Biochemist: How does an antibody grip a surface crowded with both acidic and basic side chains, where any charge it buries must give up water? The target is an acylphosphatase from Teratosphaeriaceae: MSKRITYKVEGDVQGVNYRSFAVQKANGLNITGWAKNESDGTVGGEAQGDASSIDKFVEHLRMGPSAAKVSKVDHSDIETKNSDNGFER

The starting Fv, numbered sequentially along each chain, is: VH: EVQLVQSGAEVKKPGSSVKVSCKASGGSFRRSISSWVRQAPGQGLEWMGGYHPFLETANYAQKFQGRVTITADESTSTAYMELSSLRSEDTAVYYCARLVYRYSGGSSYIKKAFAYWGQGTLVTVSS VL: DIQMTQSPSSLSASVGDRVTITCRASQSIYTSLNWYQQKPGKAPKLLIYDASSLESGVPSRFSGSGSGTDFTLTISSLQPEDFATYYCQQDYRRPYTFGQGTKLEIK

A model of the two together, with the target as the first chain:
């Protein structure tokens, strides 16, 4: 079943190719949504896909790219959307 | 509480391979990175790599790339480290260790330290 | 790779002494620094994570401090069971690397 989440990643996660990492993982999992750097130093976004793919996506967020230090990942369910154009950064 | 129990000591000839097992009990095996650290006699600790069972991804230190394979069997909660083309300088105690993510519900806190270690497996490489 | 350099390589001390061991990273690792204790024939034991956070079950005489490139492990009043080898380790970037160790011996 299709599922959409909002998420926030805390740590040393900006300036380390985190958004490109998120795009790569989302594309490999057929996930749509987005990732952006936030003014508080976090990375935030939304992701939509089947429930098992979202579960793997969140686990990838916890790992992060090699240059990142991920300290916390928050996510929660939100309503699905029909209007995404892939996974944007 | 996580407990890690490793397979017994091995004596190997140069050029052969060794496969060390690490059986876990407690905690989440699937979401814990199975990590391997070795220690040659009288020497310090050297990280070899890790494997994430759920993501089915491995990361190896460049020094071991091409010779080491780390895998896991979720049904038995057992991780494996195989090192090929053994040399005498591969004589060491091999430890499994767990890098654990703590999470519940929609929040997860990442603790990236080796809190749990196996008892070690001595691998001796000699002709 | 991030090199971790410990000082001193060995240290002799008496029970009750205050002991300080230092660790330097070859580049900033922020607070991504862990400390381990290892006794002969045993696996390492985690003492401190994230530079200064005390692992559960570790006595309060152990403390860690520092950020960036310079870190310190302090034992405020040395006990007989504290004679061991101590390692720092960075978890900022793979490969995760350890210091060469500091052997703490009884005087």
């Amino acid at each position: 079943m299709s599922k959409r989440i909002t998420y926030k990643v805390e740590g040393d996660v900006q300036g380390v190719n985190y958004r490109s990492f998120a795009v790569q993982k989302a594309n490999g999992l057929n996930i749509t949504g987005w990732a952006k750097n936030e003014s508080d130093g976090t990375v935030g976004g939304e992701a939509q896909g089947d429930a098992s793919s979202i579960d793997k996506f969140v686990e990838h967020l916890r790992m992060g790219p090699s240059a990142a230090k991920v300290s916390k990942v928050d996510h929660s369910d939100i309503e699905t959307k029909n209007s995404d154009n892939g996974f944007e950064r | 509480e996580v407990q890690l129990v490793q397979s017994g000591a091995e004596v190997k000839k140069p050029g052969s391979s060794v496969k060390v097992s690490c059986k876990a009990s407690g905690g989440s095996f699937r979401r814990s990175i199975s990590s391997w650290v070795r220690q040659a006699p009288g020497q310090g600790l050297e990280w070899m790599g890790g494997y994430h069972p759920f993501l089915e991804t491995a990361n190896y230190a460049q020094k071991f790339q091409g010779r080491v394979t780390i895998t896991a069997d979720e049904s038995t909660s057992t991780a494996y480290m195989e090192l090929s083309s053994l040399r005498s300088e591969d004589t060491a105690v091999y430890y499994c260790a767990r890098l654990v993510y703590r999470y519940s519900g929609g929040s997860s806190y990442i603790k990236k330290a080796f809190a749990y270690w196996g008892q070690g497996t001595l691998v001796t490489v000699s002709s | 790779d991030i090199q971790m350099t410990q000082s001193p390589s060995s240290l002799s001390a008496s029970v009750g002494d205050r002991v300080t061991i230092t660790c330097r990273a070859s580049q900033s690792i922020y607070t991504s620094l862990n400390w381990y204790q290892q006794k002969p024939g045993k696996a390492p034991k985690l003492l401190i994570y994230d530079a200064s956070s005390l692992e559960s079950g570790v006595p309060s005489r152990f403390s860690g401090s520092g950020s960036g490139t310079d870190f310190t492990l302090t034992i405020s009043s040395l006990q007989p069971e504290d004679f061991a080898t101590y390692y720092c380790q960075q978890d900022y970037r793979r490969p995760y690397t350890f210091g060469q160790g500091t052997k703490l011996e009884i005087k």

Structural biologist: It has to match charges while packing across helix, strand and loop. All structures and binding changes here are computed, not measured.

Biochemist: Heavy-chain Arg31, in CDR-H1, forms salt bridges with target Asp55 and Glu59 but lies near target Arg62. What happens with Arg31Tyr?

Structural biologist: Predicted binding stays about level, so the start remains the reference. Tyrosine finds no lasting contact. Relief from repulsion may offset the lost bridges.

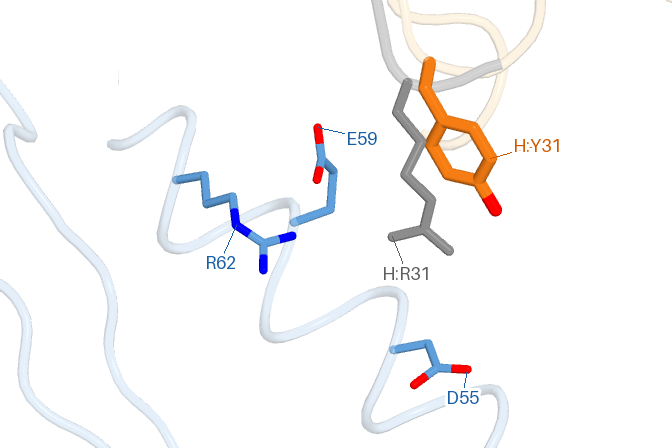
Heavy-chain Arg31Tyr, old side chain gray and new orange, with target Asp55, Glu59 and Arg62 in blue. These views use one predicted model apiece and draw its polar contacts as dashes; a bond that most other predictions lack is treated as absent in the text.

Biochemist: Heavy-chain Leu55, in CDR-H2, rests against target Lys56, Glu59 and His60. Would binding suffer with Leu55Asp?

Structural biologist: Yes, severely in the prediction. The variant cannot be placed reliably, but aspartate plausibly sacrifices nonpolar packing and repels target Glu59.

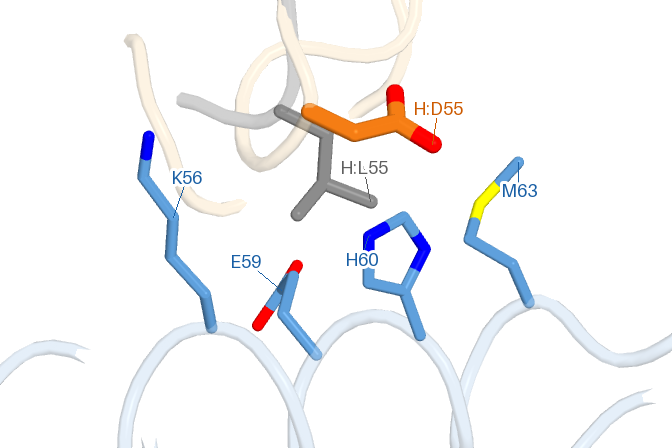
Heavy-chain Leu55Asp overlaid on the earlier pose, with target Lys56, Glu59, His60 and Met63.

Biochemist: Light-chain Tyr30, in CDR-L1, leans on target Asp12. Does Tyr30Ser outperform the reference?

Structural biologist: Yes, it is predicted to, and becomes the reference. Serine makes no steady contact, while heavy-chain Tyr101 gains hydrogen bonds to target Glu59 and Arg62. Removing the ring may let the antibody settle differently.

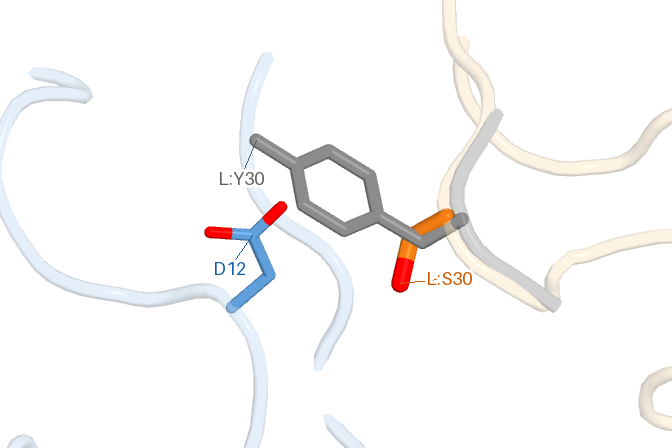
Light-chain Tyr30Ser with target Asp12.

Biochemist: Heavy-chain Phe54 covers Asp55, Lys56 and Glu59 on the target helix. Your verdict on Phe54Ile?

Structural biologist: Very unfavourable; predicted binding drops sharply. Isoleucine only grazes target Lys56, and heavy-chain Arg31 loses its bridge to target Asp55. A branched chain probably cannot replace the broad ring.

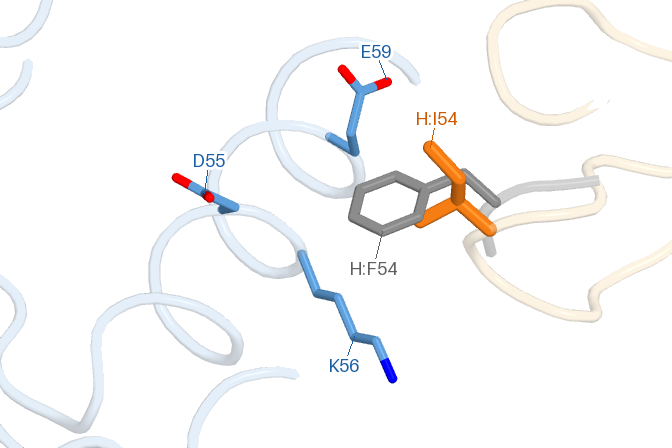
Heavy-chain Phe54Ile with target Asp55, Lys56 and Glu59.

Biochemist: Heavy-chain Leu55 now touches target Glu59 and His60. Is Leu55Gly positive, negative or null?

Structural biologist: Strongly negative for predicted affinity, with no dependable pose. Glycine adds no charge, which suggests that losing leucine's packing is costly in itself.

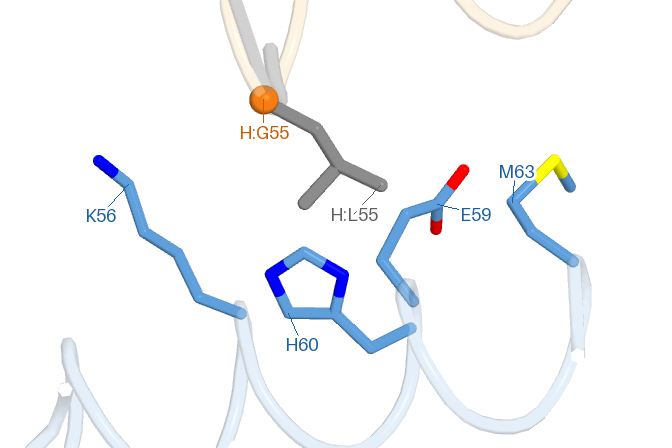
Heavy-chain Leu55Gly overlaid on the earlier pose, with target Lys56, Glu59, His60 and Met63.

Biochemist: Heavy-chain Ile110, in CDR-H3, nestles against target Arg62, Val70 and Ser71, sharing a backbone hydrogen bond with the last. What does Ile110Thr do?

Structural biologist: Modelled binding deteriorates greatly. Threonine merely brushes target Ser71, and the backbone bond disappears. Isoleucine's nonpolar bulk may hold the loop against the strand.

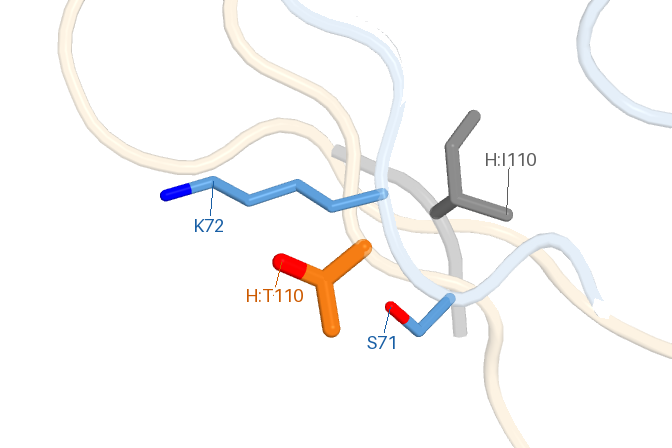
Heavy-chain Ile110Thr, the old binder overlaid on the new pose, with target Ser71 and Lys72.

Biochemist: Heavy-chain Arg31 still bridges target Asp55 and Glu59. Would Arg31Tyr hurt alongside light-chain Ser30?

Structural biologist: Yes, predicted binding suffers. Tyrosine hardly reaches target Glu59, and heavy-chain Tyr101 lets go of target Arg62. This reference may depend more on those bridges.

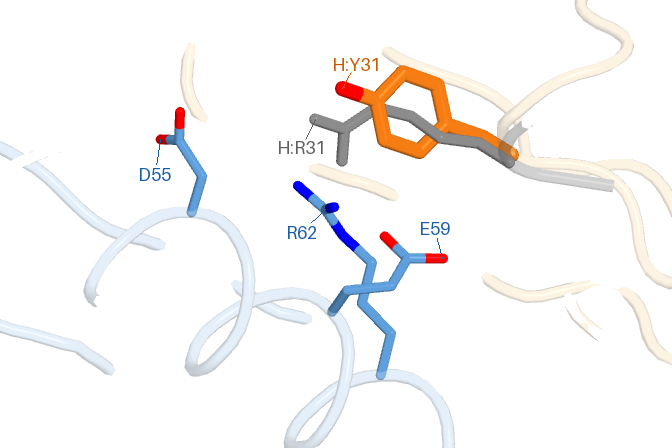
Heavy-chain Arg31Tyr with target Asp55, Glu59 and Arg62.

Biochemist: Light-chain Tyr92, in CDR-L3, hydrogen-bonds to target Asp12. Does Tyr92Thr beat the reference?

Structural biologist: No, it is predicted to underperform. Threonine only skims target Asp12 and Ser66 through Lys69. Its hydroxyl probably lacks the reach to keep the bond.

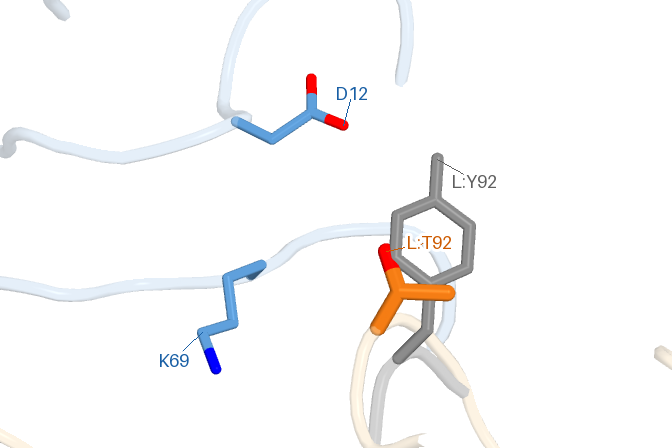
Light-chain Tyr92Thr with target Asp12 and Lys69.

Biochemist: Light-chain Arg93 just grazes target Ser66. How do you judge Arg93Gln?

Structural biologist: Unfavourable; computed binding goes down. Glutamine grazes the same residue, so local contacts don't explain it. Heavy-chain Tyr101 loses its hydrogen bonds to the target helix, suggesting an indirect effect.

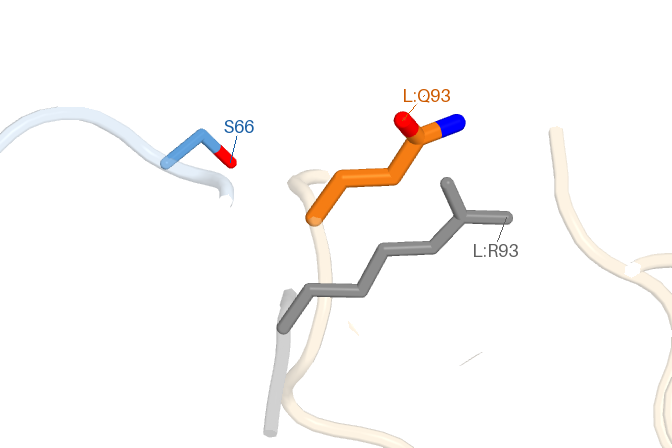
Light-chain Arg93Gln with target Ser66.

Biochemist: Take heavy-chain Leu55 again, against target Glu59 and His60. How would you rate Leu55Lys?

Structural biologist: Strongly negative for predicted affinity, and no trustworthy pose emerges. With acid, base and glycine all faring badly, the position seems to need nonpolar packing despite its charged surroundings.

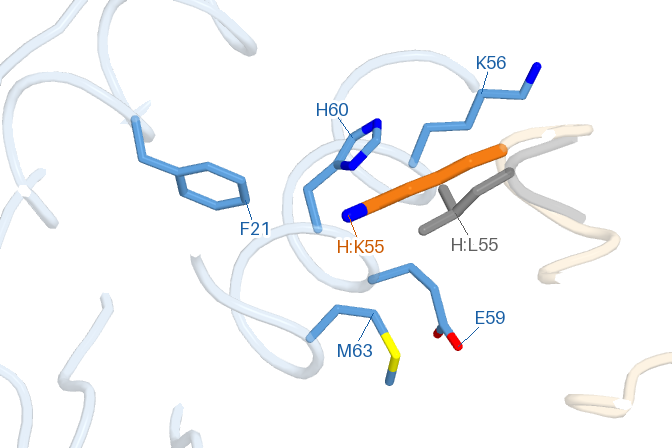
Heavy-chain Leu55Lys overlaid on the earlier pose, with target Phe21, Lys56, Glu59, His60 and Met63.

Biochemist: Heavy-chain Ile110 still lies against target Arg62, Val70 and Ser71. What happens with Ile110Asp?

Structural biologist: Predicted binding falls steeply. Aspartate keeps only packing against target Ser71, without the backbone bond. Like threonine, it is probably too small and polar for this spot.

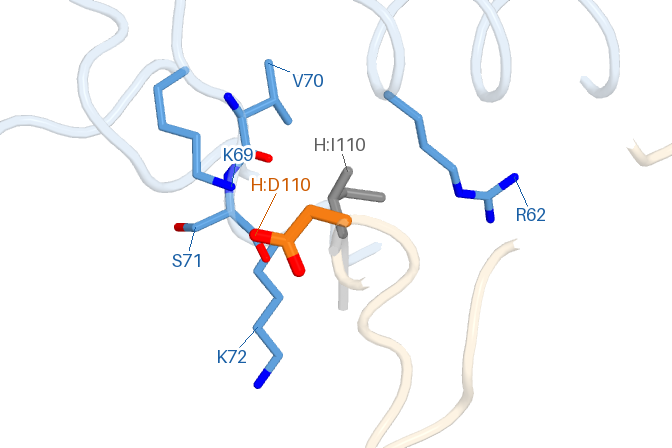
Heavy-chain Ile110Asp with target Arg62 and Lys69 through Lys72.

Biochemist: Heavy-chain Ser108, in CDR-H3, hydrogen-bonds to target Arg62 and the backbone of target Val73. Would Ser108Asp weaken binding?

Structural biologist: No, predicted binding improves, and this becomes the reference. Aspartate loses those bonds and only brushes target Ser71 and Lys72. However, heavy-chain Tyr109 gains a hydrogen bond to target Glu10 and packing against Ser71, while light-chain Arg94 bonds to the backbone of target Gly64. That rearrangement may supply the benefit, though heavy-chain Tyr101 gives up its hydrogen bonds to the helix.

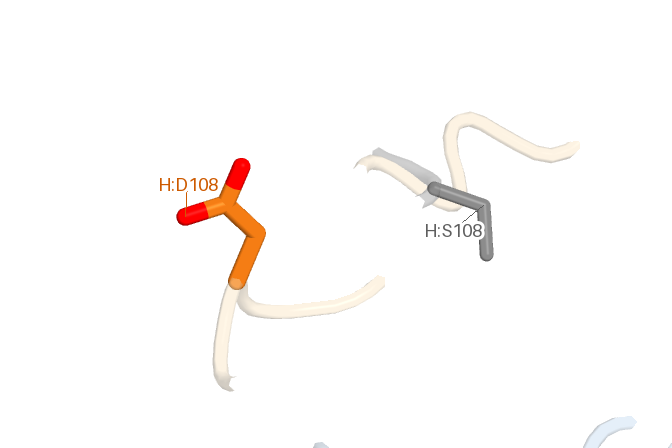
Heavy-chain Ser108Asp, the old binder overlaid on the new pose, with no target residue near enough to draw.

Biochemist: Heavy-chain Arg31 now bridges only target Asp55. Does Arg31Tyr outperform this reference?

Structural biologist: No, it falls far behind in the prediction. Tyrosine scarcely meets target Glu59, and heavy-chain Tyr109 loses its new contacts. The same mutation has gone from neutral to harmful to very harmful, so arginine's value apparently depends on the rest of the interface.

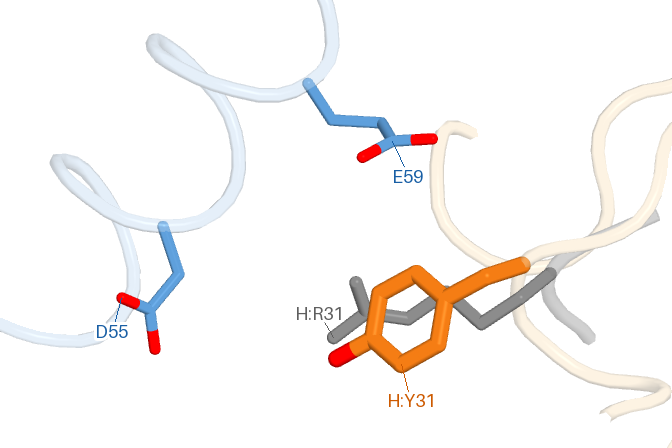
Heavy-chain Arg31Tyr with target Asp55 and Glu59.

Biochemist: Heavy-chain Lys112, in CDR-H3, sits near the like charge of target Lys69. Your verdict on Lys112Asp?

Structural biologist: Unfavourable; predicted binding declines. Aspartate does bridge to target Lys69, and heavy-chain Asp108 to target Arg62. But light-chain Ser32 loses its bond to that lysine, and heavy-chain Tyr109 leaves target Glu10 and Ser71. The new ion pairs may not repay those losses.

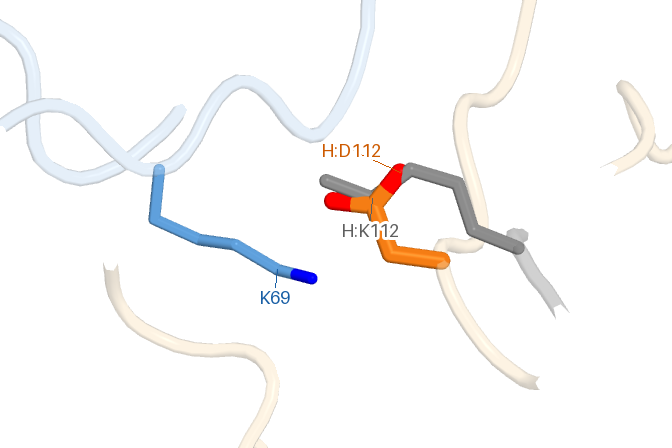
Heavy-chain Lys112Asp with target Lys69.

Biochemist: Heavy-chain Phe54 still spans target Asp55, Lys56 and Glu59. Is Phe54Leu positive, negative or null?

Structural biologist: Strongly negative for computed affinity. Leucine keeps target Lys56 and Glu59 but misses Asp55. Together with the isoleucine round, this suggests that the ring's size and shape matter beyond its hydrophobicity.

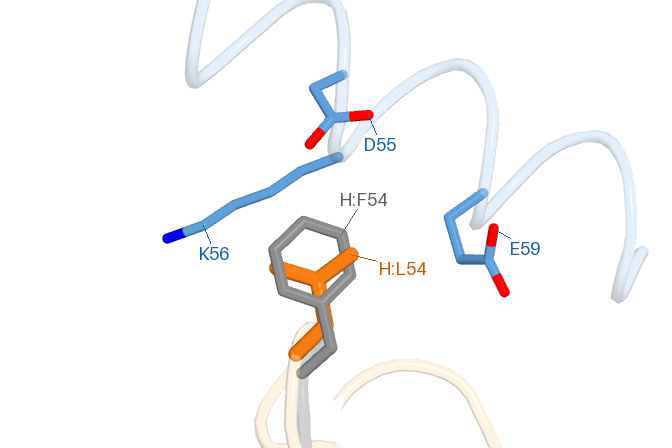
Heavy-chain Phe54Leu with target Asp55, Lys56 and Glu59.

Biochemist: Heavy-chain Tyr109 bonds to target Glu10 and lies along target Ser71 and Lys72. What happens with Tyr109Lys?

Structural biologist: Binding is expected to deteriorate. Lysine makes only glancing contact with target Ser71 and no bridge to Glu10. Its flexible chain probably replaces the ring's packing poorly.

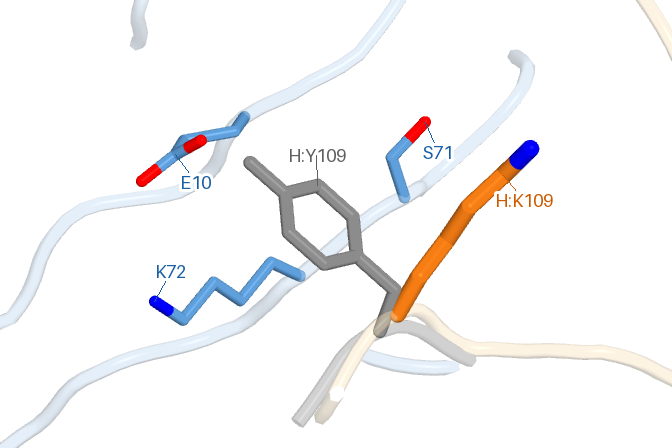
Heavy-chain Tyr109Lys with target Glu10, Ser71 and Lys72.

Biochemist: Which design comes out best?

Structural biologist: The one carrying light-chain Tyr30Ser and heavy-chain Ser108Asp. It is predicted to bind far better than the start, with moderate confidence in its interface: VH: EVQLVQSGAEVKKPGSSVKVSCKASGGSFRRSISSWVRQAPGQGLEWMGGYHPFLETANYAQKFQGRVTITADESTSTAYMELSSLRSEDTAVYYCARLVYRYSGGSDYIKKAFAYWGQGTLVTVSS VL: DIQMTQSPSSLSASVGDRVTITCRASQSISTSLNWYQQKPGKAPKLLIYDASSLESGVPSRFSGSGSGTDFTLTISSLQPEDFATYYCQQDYRRPYTFGQGTKLEIK

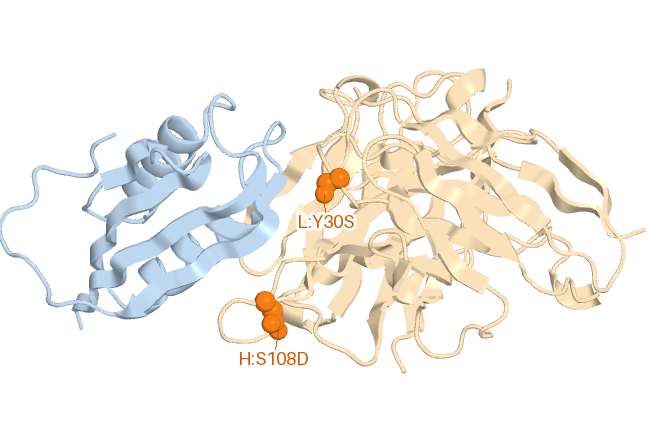
The final complex, target pale blue and binder pale orange, with the side chains changed by light-chain Tyr30Ser and heavy-chain Ser108Asp as orange spheres.

Biochemist: So what does this target want from a binder?

Structural biologist: On the target helix, the predictions favour an aromatic ring at heavy-chain 54, leucine at heavy-chain 55, and heavy-chain Arg31 paired with target Asp55. Along the strands, they favour nonpolar heavy-chain Ile110, with tyrosines at heavy-chain 109 and light-chain 92 reaching target Glu10 and Asp12. They also prefer light-chain Arg93, which bridges to target Asp12 in the final model. Light-chain Ser30 and heavy-chain Asp108 seem to help indirectly.

The predictions disfavour shrinking the packing residues or making them polar. They also caution against choosing a charge simply because its opposite is nearby, since a new salt bridge can come at the expense of other contacts.